Engineer: A lysine sits on the helix at this site, offering both a charged tip and a long hydrocarbon stem. The target is a ubiquitin-like domain-containing protein from Bdelloidea, and the binder is a nanobody, each numbered sequentially along the chain shown.

Target: MVKVWVQCDKNTSEKIKIGPDSDIDDLKQKIFGKADKGKYQATYKGHVLRPSAKVPQDTTDETSIIFSKIGDGPTPGL

Starting nanobody: QVQLVESGGGLVQAGGSLRLSCTASGYDFKFSAMAWYRQAPGKERELVAAIFILGHTKYADSVKGRFTISRDNTKNTVSLQMDSLKPEDTAVYYCNANDYGLGTLKEYNFWGQGTQVTVSS

Structure prediction before any mutation:
């Protein structure tokens, strides 16, 4: 288990536990559930993380993975 | 040893309300998804509501607007407020904790013994 700092929407950063080999898809599933995980985008240090990317292991309460809702429909690229 | 203990079931008239509670022990409650499932006689167990580690919720369509799931990480409890109850809500309700030790929603599911909810017309 590793500890990861995340921030959802406009909330403060929160520390969570996840398996050491987890990817961003696993992290989304833990936070939002299987059905809703596809509605969210992860960014870290200003970069969008793909679902298959490994969860960064250097997060802090000041530098966290940020999840934002993409919306009800497709959002043209970032 | 993981334990989930449900309470708050009973007999209620249609249109009434019940509040189910589930107290958890034996694991780190804060880091698991919690859910309520129900099973009526002759039917498969179905998801009623889920609440994830940071408070995101999911509801079955049949209960949206009538039921509210909540959690209290300081008391290790998950609750289901059930309003505007209908006879079709009659079922055994089960508390569920999912997948704490592996960091995913897999393999380690813990279930309570269930509490009966009966809604009469």
């Amino acid at each position: 288990m590793v500890k990861v700092w995340v921030q959802c929407d406009k909330n403060t950063s929160e520390k969570i536990k996840i398996g050491p080999d987890s990817d961003i898809d696993d992290l989304k599933q833990k936070i939002f559930g299987k059905a809703d995980k596809g509605k969210y985008q992860a960014t870290y240090k200003g970069h969008v993380l793909r679902p298959s990317a490994k969860v960064p292991q250097d997060t802090t309460d000041e530098t966290s993975i940020i999840f934002s809702k993409i919306g009800d429909g497709p959002t043209p690229g970032l | 040893q993981v334990q989930l203990v449900e309470s708050g079931g009973g007999l209620v008239q249609a249109g009434g309300s019940l509040r189910l509670s589930c107290t958890a022990s034996g694991y780190d409650f804060k880091f698991s998804a919690m859910a309520w499932y129900r099973q009526a006689p002759g039917k498969e167990r179905e998801l009623v509501a889920a609440i994830f580690i940071l408070g995101h919720t999911k509801y079955a369509d049949s209960v949206k607007g009538r039921f509210t799931i909540s959690r209290d990480n300081t008391k290790n409890t998950v609750s289901l407020q059930m309003d505007s109850l209908k006879p079709e809500d009659t079922a055994v309700y089960y508390c569920n904790a999912n997948d704490y030790g592996l960091g995913t929603l897999k393999e380690y599911n813990f279930w309570g013994q269930g509490t009966q909810v009966t809604v009469s017309s």

Analyst: The structures are computed predictions, and each outcome comes from scoring their interfaces, with nothing measured. Every step alters the template, the best nanobody so far.

Engineer: We begin with p.Leu54Glu, p.Gly103Asn and p.Leu105Tyr. In CDR2, Leu54 rests against target Glu14 and Ile31. In CDR3, Gly103 grazes target Met1 and Gly19, while Leu105 has no stable partner. What happens?

Analyst: The variant scores far below the template. No reliable pose emerges, but a carboxylate could plausibly repel target Glu14 and sacrifice hydrophobic contact.

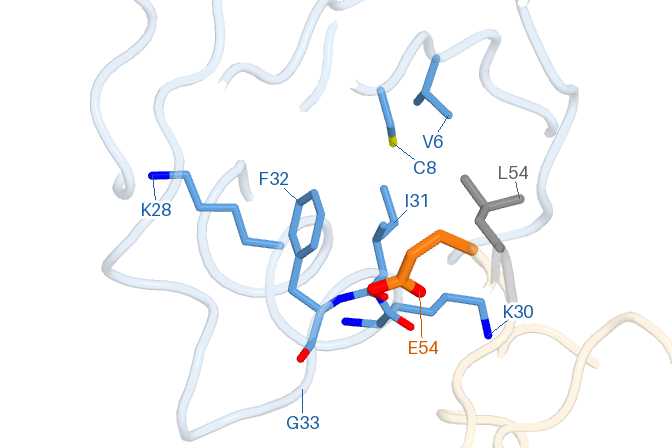
Substitution p.Leu54Glu is overlaid on the earlier pose near target Val6, Cys8 and Ile31, with the old side chain gray, the new orange and target residues blue. These views use one predicted model apiece and draw its polar contacts as dashes; the text goes by what most predictions agree on, which may be fewer bonds.

Engineer: What about p.Phe31Ile, p.Leu54Lys and p.Tyr100Ile? Phe31, in CDR1, touches target Ile16 and Lys17, and its backbone hydrogen-bonds to target Lys30. Leu54 meets target Glu14 and Ile31, and Tyr100 in CDR3 is unengaged.

Analyst: Predicted affinity decreases sharply, again without a dependable pose. Both charges fare badly at binder position 54, suggesting a hydrophobic preference, though neither is tested alone.

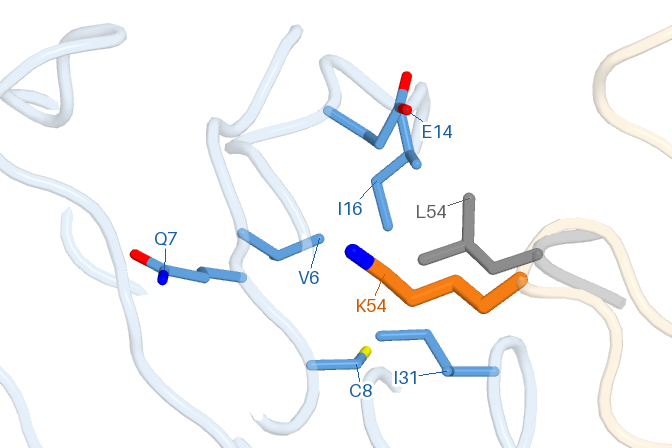
Substitution p.Leu54Lys is overlaid on the earlier pose near target Glu14 and Ile31.

Engineer: Now p.Asp28Phe, p.Tyr100Trp and p.Gly103Glu. In CDR1, Asp28 forms a salt bridge with target Lys17. Tyr100 is free, and Gly103 skims target Met1 and Gly19.

Analyst: These are predicted to impair binding. The nanobody shifts and Trp100's backbone bonds to target Gln29, but the salt bridge disappears, as does Phe31's contact with target Ile16. Phe28 and Glu103 find no partners, so the losses probably dominate.

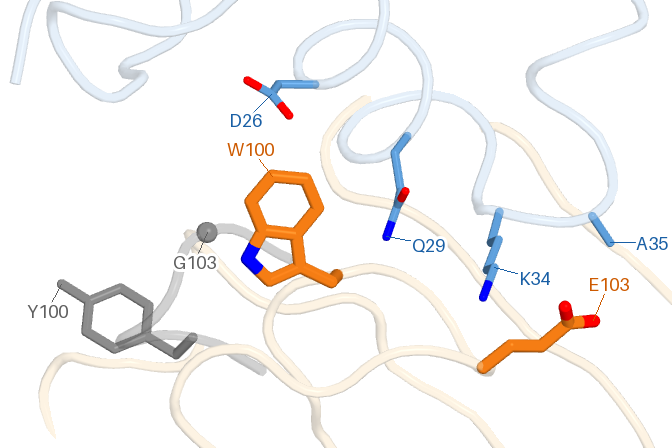
Substitutions p.Tyr100Trp and p.Gly103Glu appear near target Asp26 and Gln29, with the old binder overlaid on the new pose.

Engineer: And p.Phe52Gln, p.His56Phe and p.Leu102Phe? In CDR2, Phe52 covers target Ile31, Phe32 and Gly33, while His56 touches target Phe32 and hydrogen-bonds to target Asp36. Leu102, in CDR3, brushes target Met1 and Gly19.

Analyst: That scores below the template. Gln52 keeps the same neighbours, Phe56 meets target Cys8, Ile31 and Phe32, and Phe102 reaches target Met1. Phenylalanine cannot supply histidine's hydrogen bond, which may contribute.

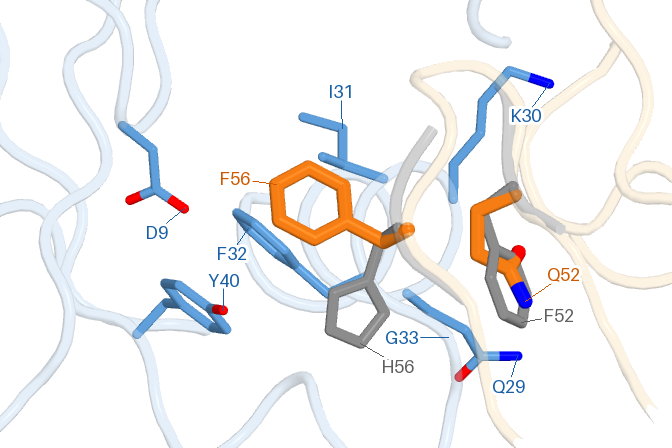
Substitutions p.Phe52Gln and p.His56Phe appear with target Ile31, Phe32 and Gly33.

Engineer: Take p.Phe52Asn, p.Gly55Tyr and p.Asp99Thr. Phe52 lies across target Ile31 through Gly33, whereas Gly55 in CDR2 and Asp99 in CDR3 lack lasting contacts.

Analyst: Together they are predicted to impair binding severely. The pose is uncertain, so I can only suggest lost aromatic packing, or a loop strained by replacing glycine.

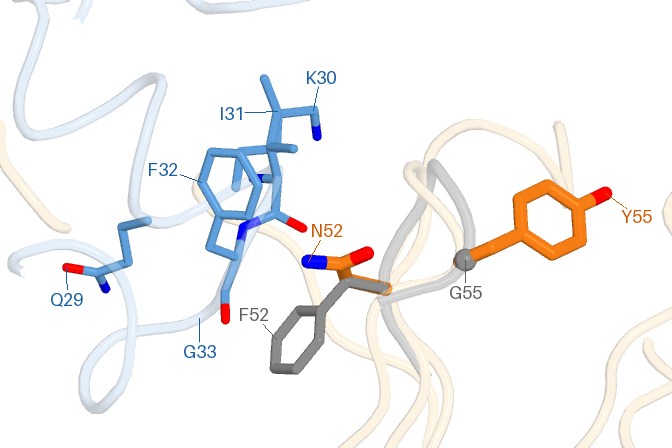
Substitutions p.Phe52Asn and p.Gly55Tyr are overlaid on the earlier pose near target Ile31 and Phe32.

Engineer: How does p.Phe31Pro fare alone? Phe31 leans on target Ile16 and Lys17, with a backbone bond to target Lys30.

Analyst: Predicted affinity is essentially unchanged, and the template stays. Pro31 disengages, the pose moves and Asp28 loses its salt bridge. New contacts apparently compensate: binder Phe29, Ser32 and Ile53 meet target Lys17, Lys30 and Ile31, respectively.

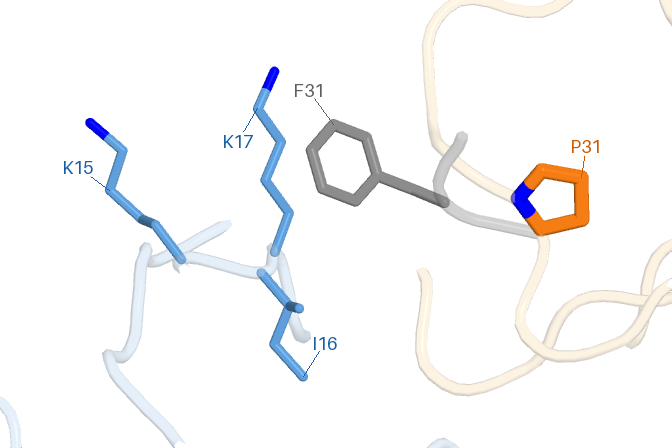
Substitution p.Phe31Pro appears beside target Lys15, Ile16 and Lys17.

Engineer: And p.Phe29Asn? In the template, this CDR1 phenylalanine has no consistent partner.

Analyst: It scores above the template and replaces it. In a shifted pose, Asn29 lies against target Lys17 and hydrogen-bonds to its backbone. Binder Phe31 loses its contacts, but binder Lys30 gains bonds to target Glu14, Lys15 and Lys30. A small amide probably suits the strand's exposed backbone better than a ring does.

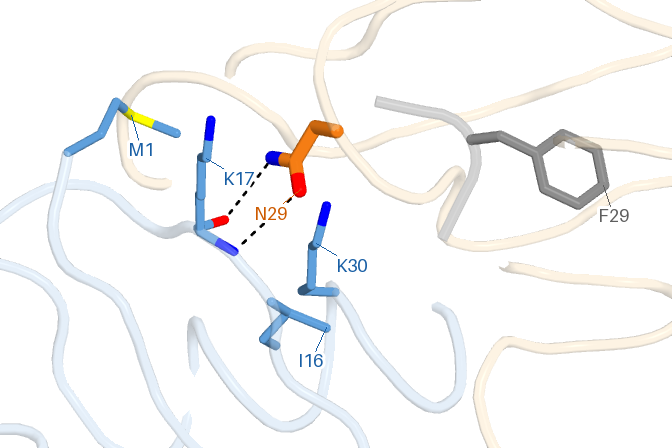
Substitution p.Phe29Asn appears near target Ile16 and Lys17, with the old binder overlaid on the new pose.

Engineer: From there come p.Asn29Asp, p.Phe52Met and p.Thr104Asp. Asn29 holds the backbone of target Lys17, Phe52 touches target Phe32, and Thr104 in CDR3 is unengaged.

Analyst: Predicted affinity decreases. Asp29 gains a salt bridge to target Lys30 but loses the backbone bond, perhaps because it lacks asparagine's hydrogen donor. Met52 only grazes target Phe32, and Asp104 stays free.

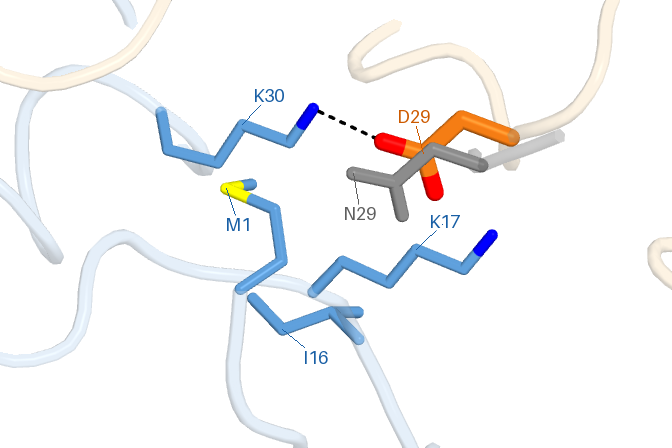
Substitution p.Asn29Asp appears with target Lys17 and Lys30.

Engineer: What of p.Ile53Leu, p.Asp99Val and p.Tyr100Phe? Ile53, in CDR2, contacts target Ile16 and Lys30. Asp99 now pairs with that lysine, and Tyr100 touches target Gln29.

Analyst: The trio scores below the template. The pose shifts, spreading Phe100 over target Lys30 through Gly33, while Leu53 keeps only target Ile16. Val99 hardly reaches the lysine and cannot balance its charge, a likely cost.

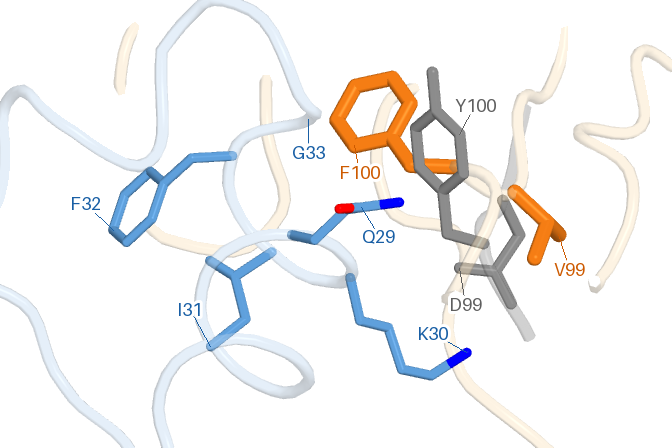
Substitutions p.Tyr100Phe and p.Asp99Val appear near target Lys30 and Phe32, with the old binder overlaid on the new pose.

Engineer: Consider p.Lys30Thr, p.His56Gln and p.Gly103Val. Binder Lys30 pairs with target Glu14, touches target Ile16 and bonds to the backbone of target Lys15, while its own backbone bonds to target Lys30. His56 meets target Phe32, and Gly103 is free.

Analyst: This step is predicted to improve binding, and all three carry forward. Thr30 keeps only the bond to target Lys30, Gln56 still meets target Phe32, and Val103 has no settled partner. The contacts do not explain the gain.

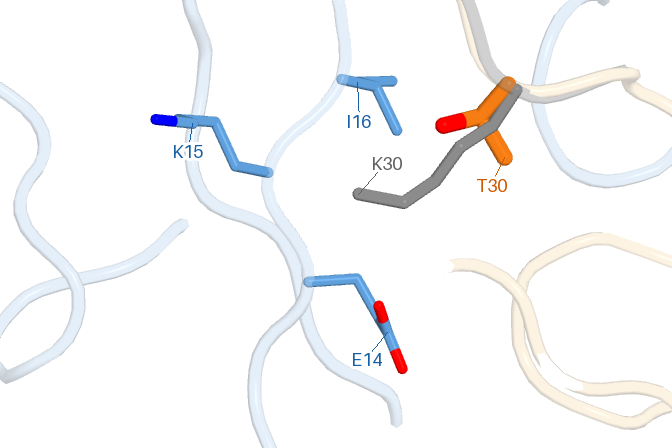
Substitution p.Lys30Thr appears beside target Glu14, Lys15 and Ile16.

Engineer: Next are p.Ser32Tyr in CDR1, and p.Asp99Glu and p.Gly101Asp in CDR3. All face target Lys30: Ser32 bonds to its backbone, Asp99 forms a salt bridge, and Gly101 brushes it.

Analyst: Predicted affinity decreases greatly. Glu99 keeps the bridge and Asp101 is unengaged. Tyr32 covers target Ile31 through Gly33, but binder Phe52 and Gln56 leave target Phe32, and binder Lys58 loses its bridge to target Asp36. The bulky ring may displace CDR2.

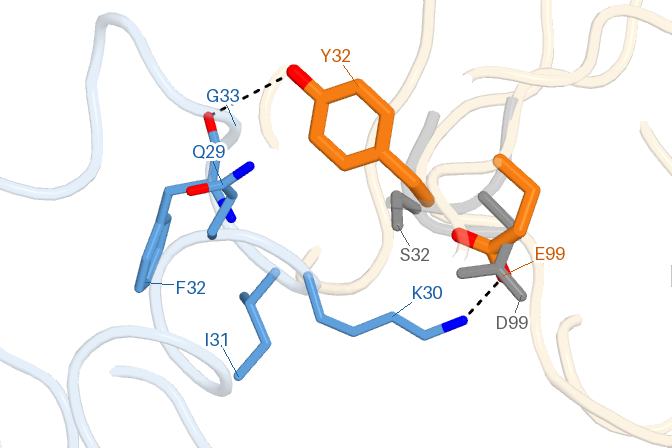
Substitutions p.Ser32Tyr and p.Asp99Glu appear with target Lys30, Ile31 and Phe32.

Engineer: What does p.Ile53Glu do by itself? Ile53 sits among target Ile16, Lys30 and Ile31.

Analyst: It scores far below the template. Glu53 retains target Ile16 and forms a salt bridge with target Lys30, but loses target Ile31. Stripping water from a carboxylate in this greasy spot probably costs more than the bridge returns.

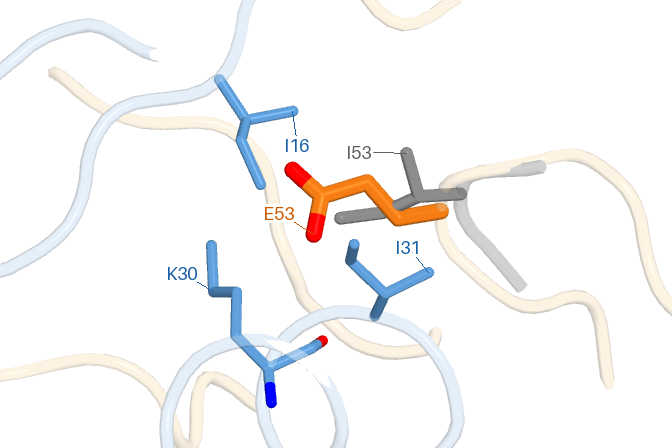
Substitution p.Ile53Glu appears among target Ile16, Lys30 and Ile31.

Engineer: And p.Gly101Asp, p.Leu105Gly and p.Glu107Asp, all in CDR3? Gly101 skims target Lys30, and the others have no regular contact.

Analyst: Predicted affinity increases, making this the template. None of the new residues holds the target, yet Tyr100 trades target Gly33 for Asp26 and Lys30, and Leu102 gains target Ile18. The loop may settle differently, though no single substitution can take credit.

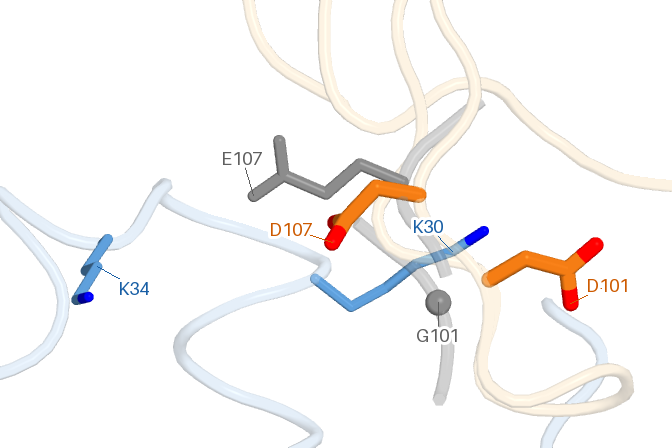
Substitutions p.Gly101Asp and p.Glu107Asp appear with target Lys30 and Lys34.

Engineer: Then p.Ile53Leu, p.Lys58Thr and p.Leu102Tyr? Ile53 contacts target Ile16, Lys30 and Ile31, and Lys58 in CDR2 pairs with target Asp36. Leu102 touches target Ile18, Asp26 and Lys30, and bonds backbone to backbone with target Gly19.

Analyst: They are predicted to impair binding. Leu53 keeps its partners, but Thr58 loses the salt bridge, and Tyr102 rests on target Gly19 and Asp26 without the backbone bond. Either loss could matter.

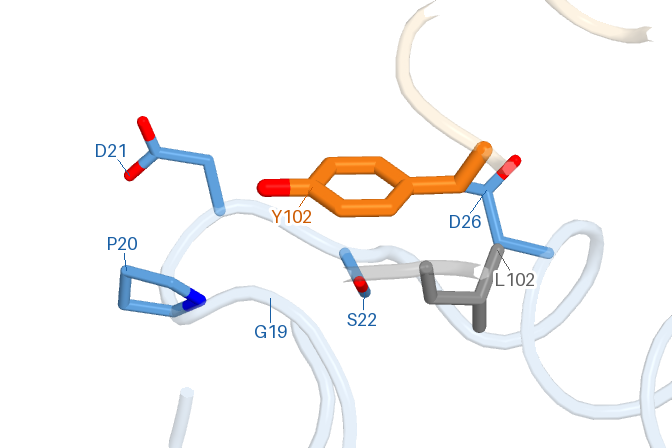
Substitution p.Leu102Tyr appears near target Gly19 and Asp26, with the old binder overlaid on the new pose.

Engineer: How about p.Thr30Trp? Thr30 contacts target Lys30 through a backbone hydrogen bond.

Analyst: The variant scores below the template. Trp30 keeps that bond and reaches target Glu14, but framework Asn73 loses that glutamate, Asn29 loses its bond to target Lys17, and Ile53 leaves target Ile31. The large ring seems to unsettle its neighbours.

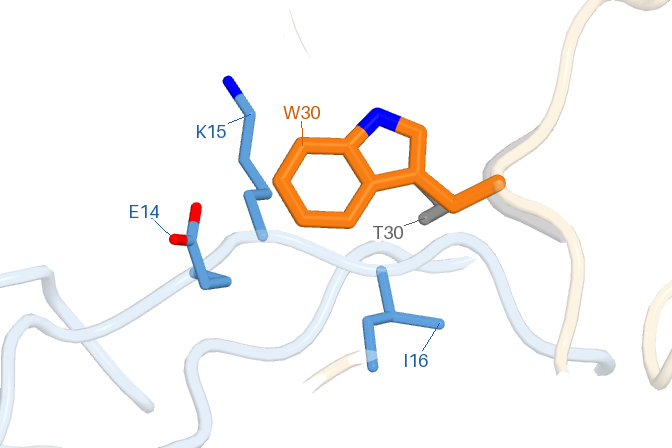
Substitution p.Thr30Trp appears beside target Glu14, Lys15 and Ile16.

Engineer: Now p.Asn29Leu, p.Thr30Leu and p.Tyr100His. Asn29 bonds to target Lys17, Thr30 to target Lys30, and Tyr100 lies along target Asp26, Gln29 and Lys30.

Analyst: Predicted affinity decreases steeply. Both leucines disengage, His100 merely brushes target Lys30, and binder Asp28 and Ser32 lose their hydrogen bonds. The unravelling of CDR1's polar network is a likely contributor.

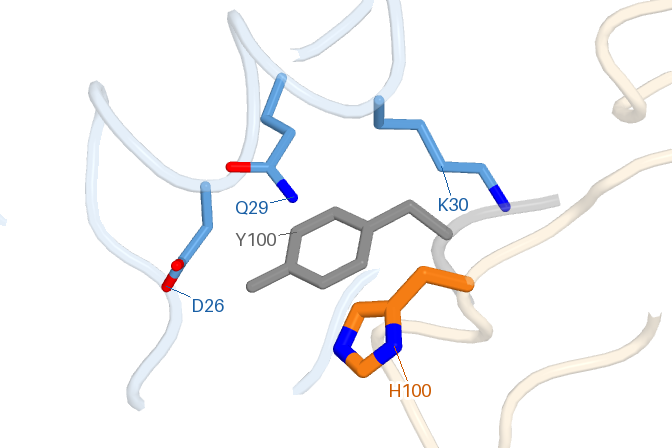
Substitution p.Tyr100His appears with target Asp26, Gln29 and Lys30.

Engineer: What follows from p.Asp28Gly, p.Gln56Asp and p.Asp99Glu? Asp28's backbone bonds to target Lys17, Gln56 touches target Phe32, and Asp99 nestles against target Lys30 in a salt bridge.

Analyst: They are predicted to impair binding badly. Gly28 keeps its bond, Asp56 trades target Phe32 for a bond to target Tyr40, and Glu99 keeps the bridge without the packing. CDR3 may be loosened, since Leu102 loses its backbone bond and Val103 loses contacts it has acquired with target Met1 and Lys17.

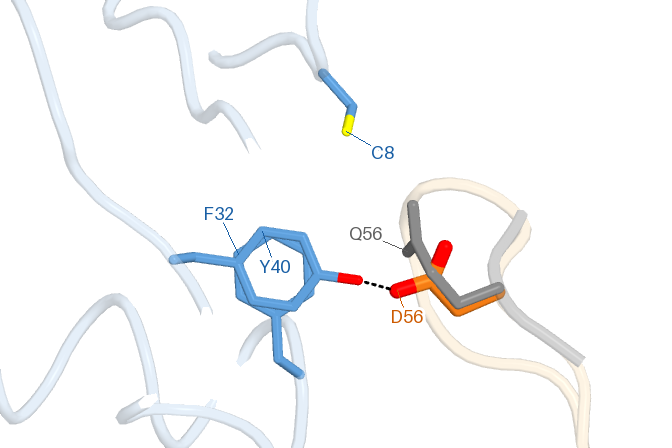
Substitution p.Gln56Asp appears with target Cys8, Phe32 and Tyr40.

Engineer: And p.Leu102Ile alone? Leu102 fits against target Ile18, Asp26 and Lys30, with its backbone bonded to target Gly19.

Analyst: It scores below the template. Ile102 keeps the packing partners and adds target Ser22, but the backbone bond goes. Branching closer to the main chain may hinder that pairing.

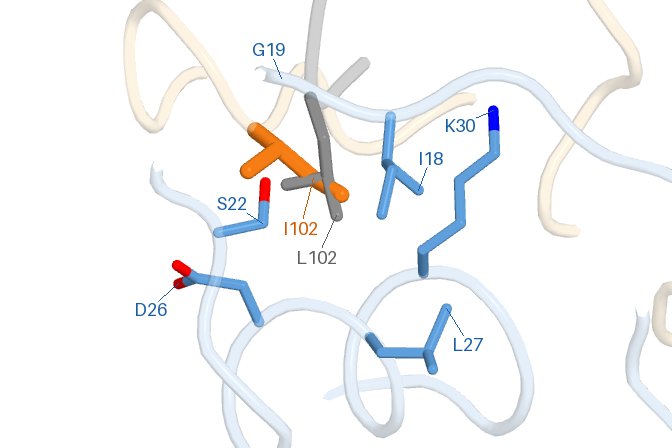
Substitution p.Leu102Ile appears among target Ile18, Gly19, Ser22 and Asp26.

Engineer: Take p.Ile53Leu, p.Asp99Gly and p.Val103Arg. Ile53 touches target Ile16, Lys30 and Ile31, Asp99 pairs with target Lys30, and Val103 lies on target Met1, Lys17 and Ile18.

Analyst: Predicted affinity decreases sharply. Leu53 loses target Ile16, Gly99 and Arg103 disengage, and Leu102's backbone bond breaks. Removing an acid and adding a base near target lysines is plausibly unfavourable.

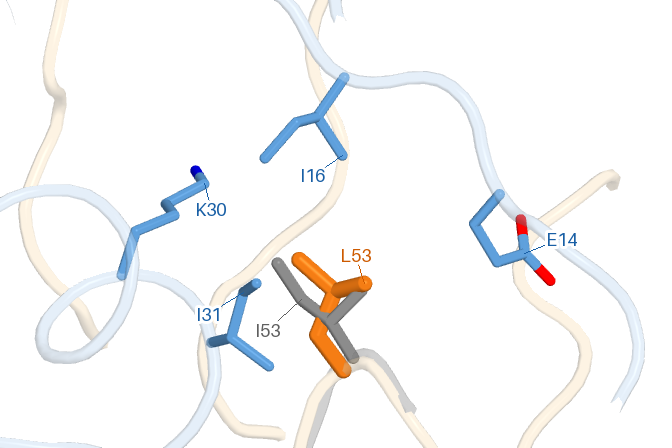
Substitution p.Ile53Leu appears with target Ile16, Lys30 and Ile31.

Engineer: Which design is best overall?

Analyst: The template from step 13, which scores far above the start and has a confidently predicted interface. It carries p.Phe29Asn, p.Lys30Thr, p.His56Gln, p.Gly101Asp, p.Gly103Val, p.Leu105Gly and p.Glu107Asp.

Final nanobody: QVQLVESGGGLVQAGGSLRLSCTASGYDNTFSAMAWYRQAPGKERELVAAIFILGQTKYADSVKGRFTISRDNTKNTVSLQMDSLKPEDTAVYYCNANDYDLVTGKDYNFWGQGTQVTVSS

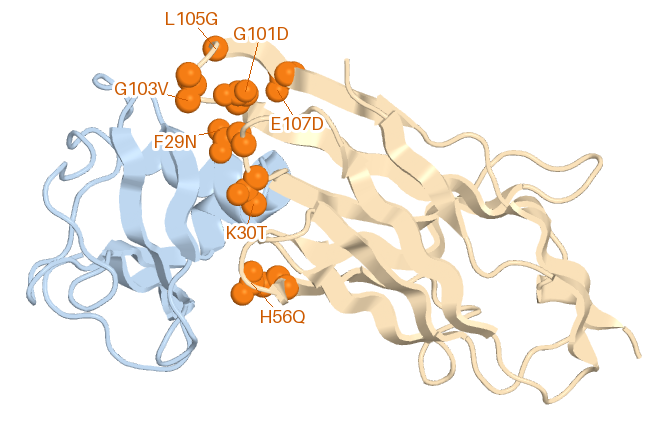
The final complex shows the target in pale blue and the binder in pale orange, with side chains that differ from the start as orange spheres.

Engineer: So what does this target want from a binder?

Analyst: The predictions favour surrounding target Lys30, with binder Asp99 balancing its charge, Thr30 and Ser32 supplying hydrogen bonds, and Ile53, Tyr100 and Leu102 packed around it. Single substitutions give the clearest preferences: asparagine at binder position 29 for the backbone of target Lys17, threonine over tryptophan at 30, a hydrophobic side chain over an acid at 53, and leucine over isoleucine at 102.

Combined steps more tentatively support hydrophobic Phe52, Leu54 and Val103, a small residue at 32, and Lys58 opposite target Asp36. They also favour the CDR3 trio Asp101, Gly105 and Asp107, despite its lack of direct contacts. The predictions argue against charges at 53 or 54, large rings at 30 or 32, and extra side-chain contact bought at the cost of backbone hydrogen bonds.